# Designing a minibinder against the iron-binding protein IscA

The surface this binder covers on IscA, an Fe-S cluster assembly iron-binding protein from Negativicutes, is a hydrophobic stretch of leucines and a phenylalanine, running from one strand through a short loop into the next. Lysines, arginines, a glutamate and a tyrosine lie around it.

Target sequence: MNIIIEPDARNYIMKKNKDKAITVTIARRPGGCCGGGCELQLPSVRLGIDPEKVQIYPKAVVEGINVYYVGDVAQRFKTVSVKLEKLLFLKKLIAAGK

Starting minibinder, 92 residues: ELHIEISPEELRIFRKAIHVMRGIPPSNISYEDAKNFLREIFSMSDDEKYNFFHEFLYRAGIIDEDQEVEFEFPPEDMTVENLAIFFGHYLN

A model of the two together, with the target as the first chain:
Amino acid sequence: MNIIIEPDARNYIMKKNKDKAITVTIARRPGGCCGGGCELQLPSVRLGIDPEKVQIYPKAVVEGINVYYVGDVAQRFKTVSVKLEKLLFLKKLIAAGK
Amino acid sequence: ELHIEISPEELRIFRKAIHVMRGIPPSNISYEDAKNFLREIFSMSDDEKYNFFHEFLYRAGIIDEDQEVEFEFPPEDMTVENLAIFFGHYLN
Repeated sequence: MNIIIEPDARNYIMKKNKDKAITVTIARRPGGCCGGGCELQLPSVRLGIDPEKVQIYPKAVVEGINVYYVGDVAQRFKTVSVKLEKLLFLKKLIAAGK
Repeated sequence: ELHIEISPEELRIFRKAIHVMRGIPPSNISYEDAKNFLREIFSMSDDEKYNFFHEFLYRAGIIDEDQEVEFEFPPEDMTVENLAIFFGHYLN
């Protein structure tokens, strides 16, 4: 799995979290299919990591950022990109996968 | 009294946002209800705005309840048009 952290996202992580950590999981989204049986599985990111999860999740270090991830993330995505979404009043981390 | 004008497209978006925040069906939300919703937002302190928009993102499924995000509320950005853009971006 290749992890890419965009410069704005990296700076945000470094400023906001003393552990310089992010957690990548899989979010399930309604896929818009009729009948309700289709869900998209997409990477999701949040700042930091729960201390109880530190020893459970696999870890990678990317440009000085501690990236913890649910094991299935590496199996489902070849590349995970971490970006900073800026929309009007809001800044938050987002993830995209290929 | 604050003069608020809402376009038909913006009204649809604000009805959805009120539905998310209050559970009221969009068809039961009048033009005047949407104006009052905006007046409430415009009257909020920055702390109240933080709690309000955080709750919106949580109810819309964008963030977890305990997730921290950064908000800035410059007065010049607090407009009807910008609120419609913000809500519409997160409401499918």

Initially, the binder's fourth helix and the long loop before it cover target L87, L88, F89 and L90. That binder loop also makes backbone hydrogen bonds to target F89 and K91, and salt bridges to K16 and R46. All structures and outcomes here come from computational prediction, with nothing measured in an assay. Each design is built on and compared with the current lead, the best design up to that point.

## Design 1: Q67E

Carrying Q67E, the binder is predicted to bind better than the starting design. The loop glutamine only grazes target V45 and R46, whereas the glutamate rests against R46, although binder V69 loses contact with target K92. A negative charge plausibly suits this basic neighborhood. This becomes the current lead.

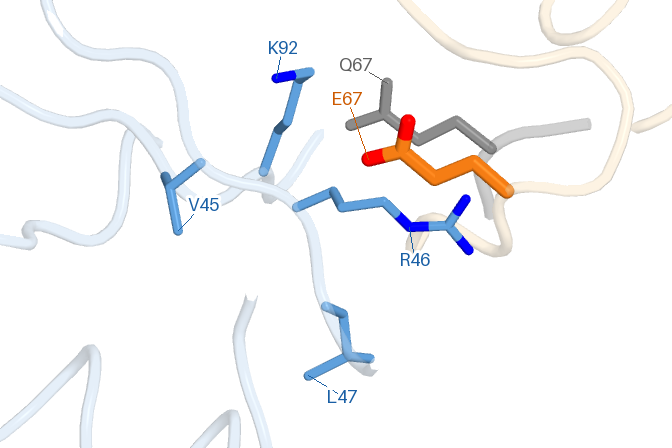
Q67E beside target V45, R46 and K92, with the old side chain gray, the new one orange and target residues blue. Dashes in these pictures mark polar contacts in a single prediction; the text goes by what most predictions agree on, which may be fewer bonds.

## Design 2: F86W

With F86W, the binder is expected to bind less avidly. In helix 4, F86 lies against target L87, F89 and L90. The tryptophan variant has no reliable modelled pose, so it is only an inference that the larger ring crowds this spot. F86 stays.

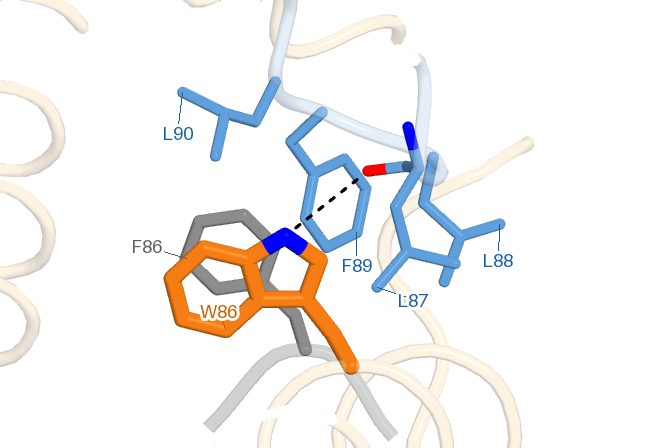
F86W with target L87, L88, F89 and L90.

## Design 3: H89R

Against the target, H89R makes for an essentially unchanged binder in the prediction. This helix 4 position trades a hydrogen bond to target E85 for a salt bridge and still touches L87. Meanwhile, binder F86 loses target L87 and binder Y90 loses its hydrogen bond to E85, perhaps offsetting the new charge pair. The current lead keeps H89.

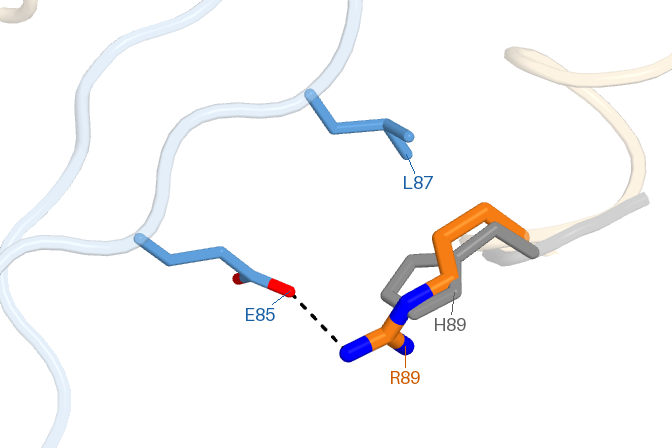
H89R next to target E85 and L87.

## Design 4: E70D

For predicted binding, E70D is about neutral. The shorter loop residue keeps the salt bridge to target K16 and the backbone hydrogen bond to K91, while its packing shifts from K91 to Y12. Either acid seems to serve, and the current lead is unchanged.

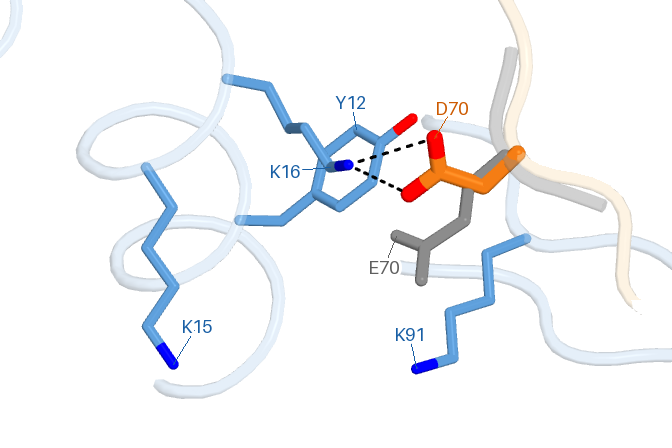
E70D among target Y12, K15, K16 and K91.

## Design 5: V69A

Given V69A, computed binding drops. The loop valine sits against target L90, and the alanine variant cannot be placed with confidence. Removing two methyl groups may weaken that hydrophobic contact or loosen the loop itself. V69 is retained.

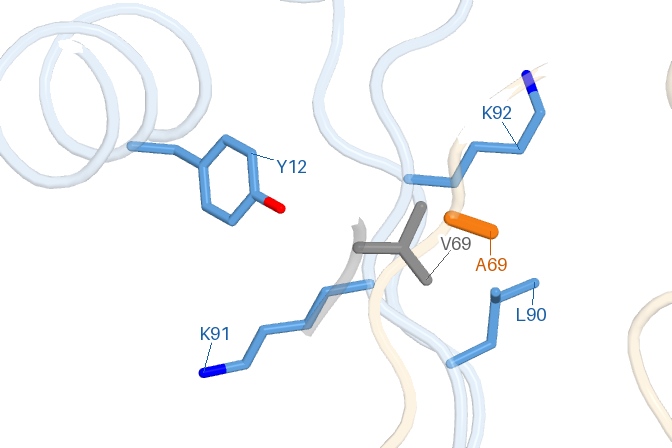
V69A near target Y12, L90, K91 and K92.

## Design 6: V69W+M78F

Carrying V69W+M78F, the binder is severely impaired in predicted binding. In the current lead, these loop residues touch target L90 and F89, respectively. No dependable pose emerges with the two aromatics. Crowding is plausible, but neither substitution can be blamed individually, and both are discarded.

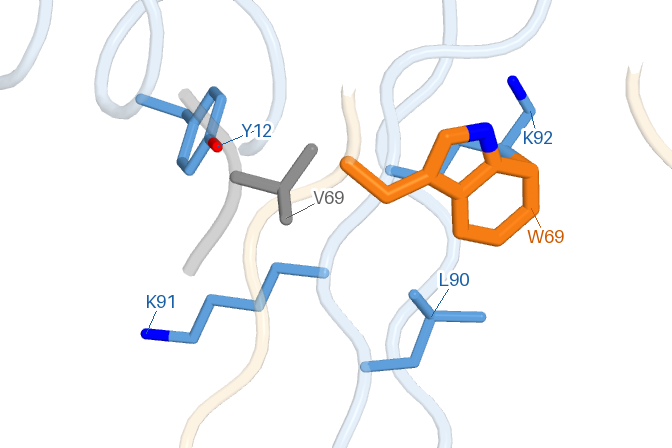
V69W with target Y12, L90, K91 and K92.

## Design 7: F73Y+Y90A

With F73Y+Y90A, the binder is expected to bind far less avidly. Binder F73, in the loop, contacts target F89, while Y90, in helix 4, hydrogen bonds to target E85 and covers L87 and L90. The pair adds a hydroxyl at one hydrophobic contact and removes a ring from another. Either could hurt, and the new pose is too uncertain to say which. Neither is kept.

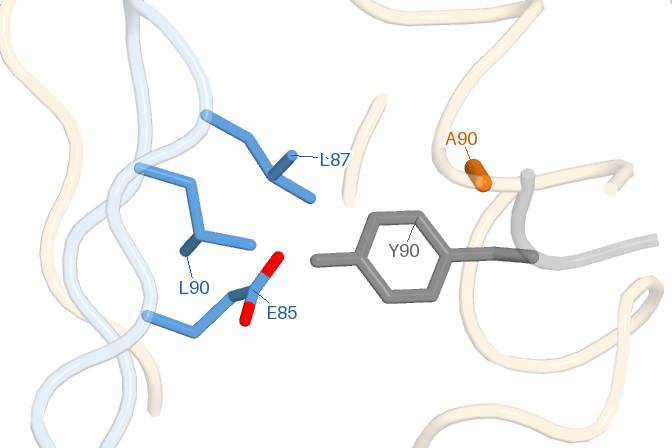
Y90A beside target E85, L87 and L90.

## Design 8: Y90I

Y90I makes for a binder of about the same predicted strength. Isoleucine gives up the hydrogen bond to target E85 and the contact with L87, and only brushes L90. The tyrosine's hydrogen bond therefore looks dispensable, though the contacts do not explain why losing so much costs so little. The current lead keeps Y90.

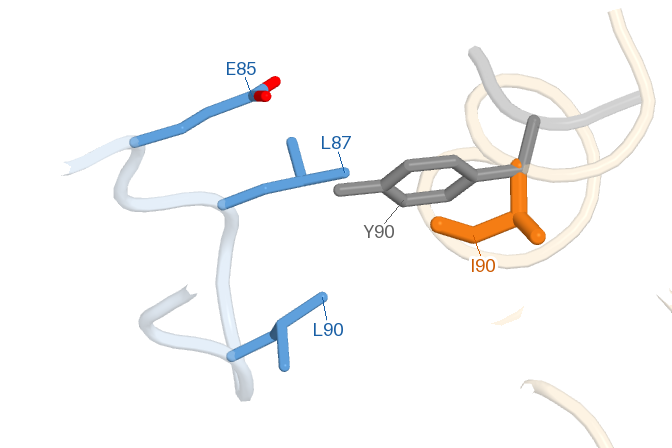
Y90I beside target E85, L87 and L90.

## Design 9: E67Y+E70D

For modelled binding, E67Y+E70D is detrimental. In the current lead, E67 rests on target R46 and E70 pairs with target K16; the variant gives no trustworthy pose. Because E70D alone is neutral on this background, suspicion falls on E67Y, which puts a bulky, uncharged ring in place of an acid beside an arginine. The pair is dropped.

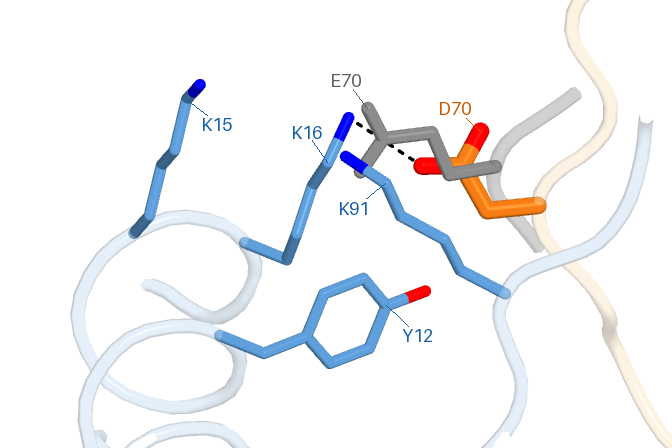
E70D near target Y12, K15, K16 and K91.

## Design 10: D66K+H89W

Given D66K+H89W, predicted binding drops sharply. Loop residue D66 forms a salt bridge with target R46, which a lysine would be expected to repel. Tryptophan may also fit poorly where binder H89 meets target E85 and L87. The new pose is uncertain and the two effects cannot be separated. Neither substitution goes forward.

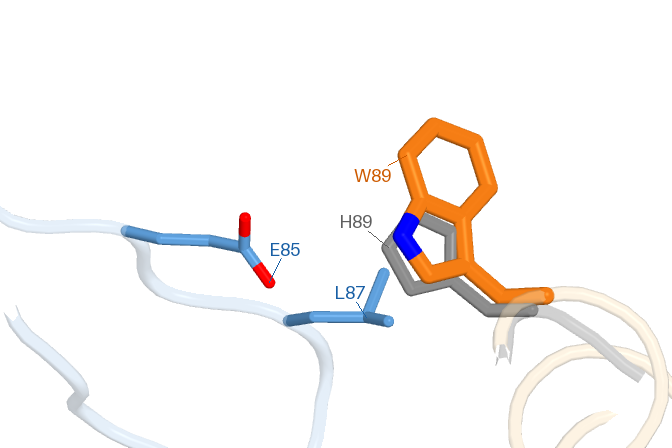
H89W next to target E85 and L87.

## Design 11: I62W+E70D+H89R

Carrying I62W+E70D+H89R, the binder is greatly improved in predicted binding. Loop residue I62 touches target K92, whereas W62 lies against R29, where a broad ring can suit the arginine's flat end and long stem. Binder D70 keeps the glutamate's interactions with target K16 and K91 and adds a hydrogen bond to Y12. Binder R89 forms a salt bridge with target E85 and still touches L87. Elsewhere, binder V69 and F86 lose contact with target L90 and L87, respectively.

E70D and H89R are each neutral alone, which makes I62W a tempting explanation, but it is not isolated here and the three may cooperate. All three enter the current lead.

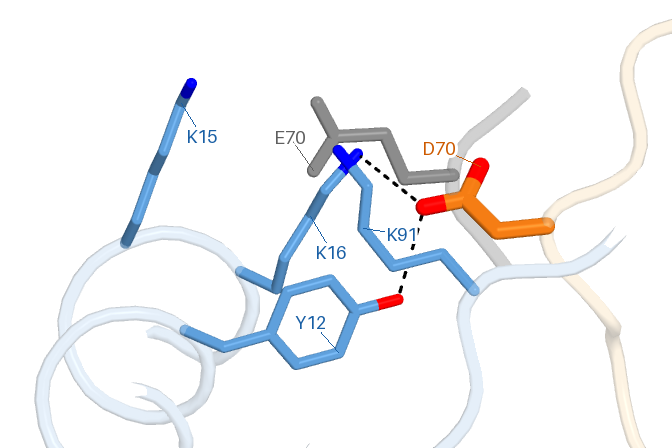
E70D with target Y12, K15, K16 and K91.

## Design 12: D70G

With D70G, the binder is expected to bind much less avidly. Glycine's backbone still hydrogen bonds to target K91 and Y12, but the K16 salt bridge and the packing against K91 disappear. Binder W62 also leaves target R29 and Y90 loses packing with E85, although V69 regains L90. Backbone bonds alone appear insufficient, perhaps because the charge matters or because glycine makes the loop too flexible. D70 stays.

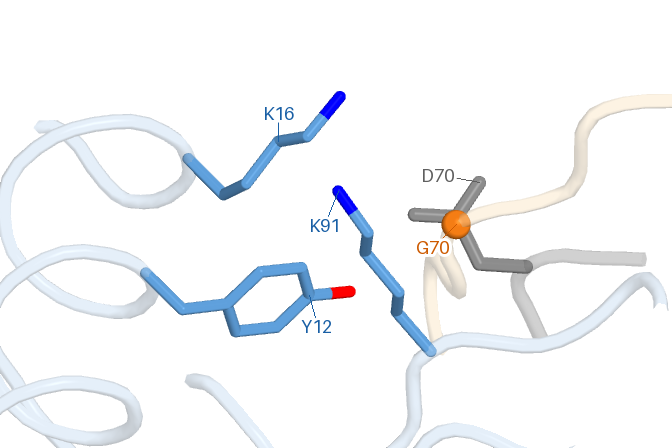
D70G among target Y12, K16 and K91.

## Design 13: D66E+D70V

D66E+D70V makes for a far worse binder in the prediction, with no credible pose. D66E keeps the charge facing target R46 but lengthens the side chain. D70V removes the acid that engages target K16 and Y12. Harm from losing that acid would agree with D70G, but D66E may contribute too. Both are set aside.

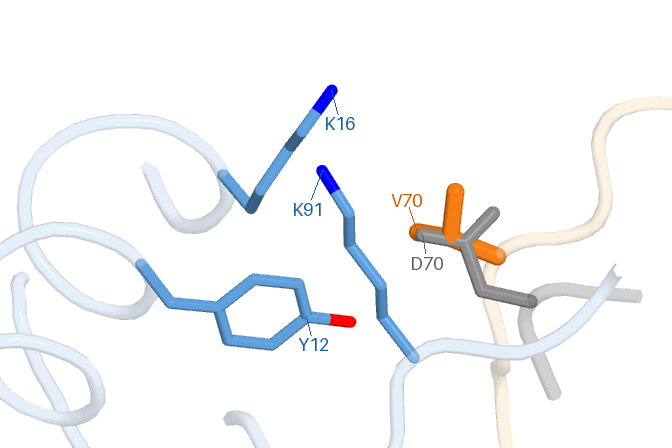
D70V among target Y12, K16 and K91.

## Design 14: P74N+N92A

For computed binding, P74N+N92A is beneficial. Loop position 74 has no persistent target contact as either residue, and the binder's terminal position 92 touches target P30 before and after. Elsewhere, binder W62 gains target I94 while binder I85 loses target L88. A subtle repositioning is possible, but the contacts do not clearly explain the gain or assign it to either substitution. Both join the current lead.

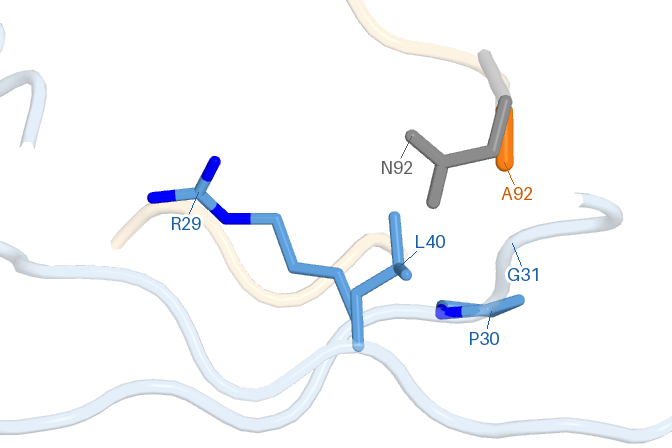
N92A near target R29, P30, G31 and L40.

## Design 15: F71Y

Given F71Y, predicted binding drops. The loop's aromatic ring still meets target F89 and L90, but binder W62 loses target I94 and binder D70 no longer nestles against K91. The added hydroxyl may be awkward in these hydrophobic surroundings and nudge the loop. F71 is retained.

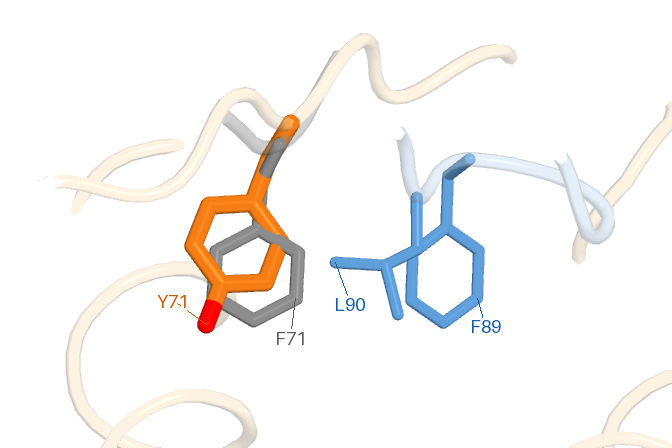
F71Y against target F89 and L90.

## Design 16: Y90G

Carrying Y90G, the binder is strongly impaired in modelled binding. The tyrosine's contacts with target E85, L87 and L90 all vanish. Binder W62 shifts from target R29 and I94 to E85, and binder D64 loses packing with R46, while F86 regains target L87. Since isoleucine is tolerated on an earlier lead, the likely problem is the complete loss of hydrophobic bulk, or glycine's tendency to destabilize a helix. Y90 stays.

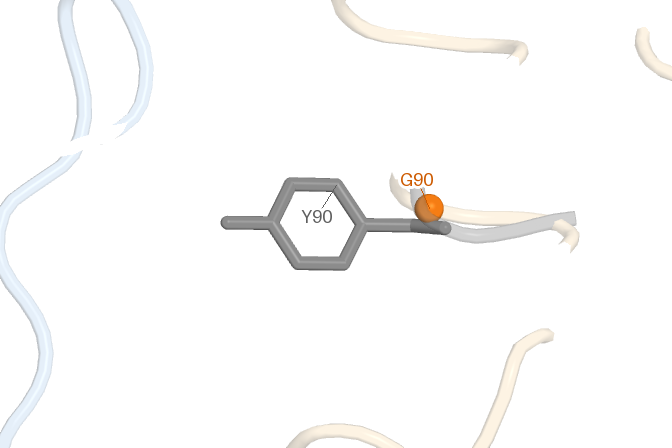
Y90G, with the old binder overlaid on the new pose and no target residue near enough to draw.

## Design 17: F71Y+F86V

With F71Y+F86V, the binder is expected to bind far less avidly. Each phenylalanine touches both target F89 and L90 in the current lead. Now Y71 keeps only L90, and V86 meets L87, L88 and F89 but loses L90. Binder L57 also leaves target L90, amid other gains and losses around the interface. The drop exceeds that of F71Y alone, suggesting that valine replaces the ring poorly, at least in this pairing. Neither is kept.

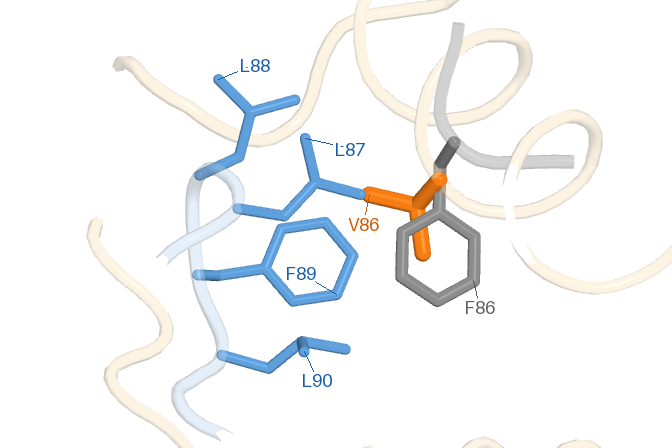
F86V with target L87, L88, F89 and L90.

## Design 18: L83Q

L83Q makes for a much worse binder in the prediction. In helix 4, L83 only skims target F89, and glutamine makes no lasting target contact. Binder W62 gains a backbone hydrogen bond to target K92, and binder I85 regains L88. These changes hardly explain so large a loss; the leucine may instead support the binder's own hydrophobic packing. L83 stays.

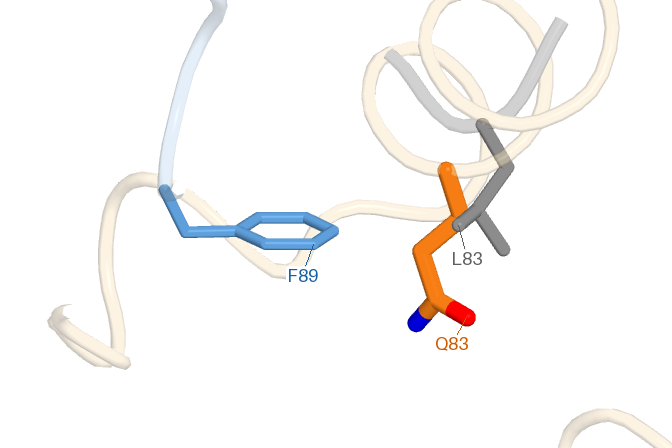
L83Q near target F89.

## The resulting design: I62W+Q67E+E70D+P74N+H89R+N92A

The overall best is design 14, which has a confidently modelled interface and is predicted to bind far better than the starting design.

Final sequence: ELHIEISPEELRIFRKAIHVMRGIPPSNISYEDAKNFLREIFSMSDDEKYNFFHEFLYRAGWIDEDEEVDFEFNPEDMTVENLAIFFGRYLA

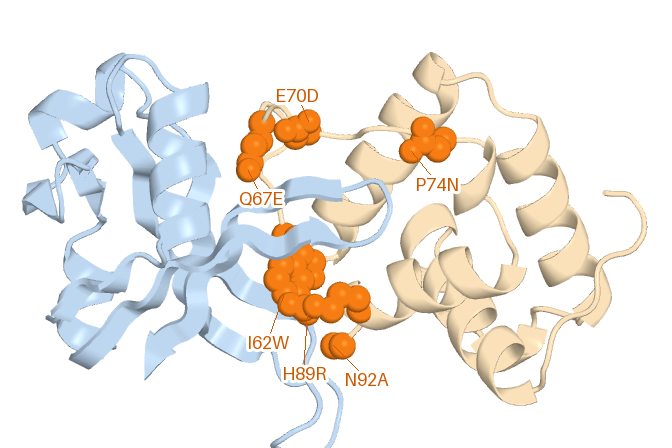
The final complex, with the target pale blue, the binder pale orange and side chains that differ from the start as orange spheres.

## What this target wants from a binder

The predictions favor hydrophobic cover over target F89 and L90. Binder F71 and F86 touch both, helped by F53, F73 and M78 on F89 and by L57 and Y90 on L90. Phenylalanine is preferred to the alternatives tried at 71 and 86. Position 90 appears to need hydrophobic bulk, from tyrosine or isoleucine. V69 and L83 are worth keeping despite little direct contact in the final complex.

Around that center, they favor an acidic binder loop: D64 and D66 pair with target R46, E67 with K92, and D70 with K16, while the backbone at 70 and 72 bonds to target K91 and F89. The largest predicted gain comes from tryptophan at 62 against target R29, aspartate at 70 and arginine at 89 opposite target E85, best treated as a set.

The predictions disfavor glycine at binder positions 70 and 90, alanine at 69, added polarity at 71 or 83, and tryptophan at 86. Every design that removes or reverses a loop charge at 66, 67 or 70 also fares worse, although most of those carry a second substitution.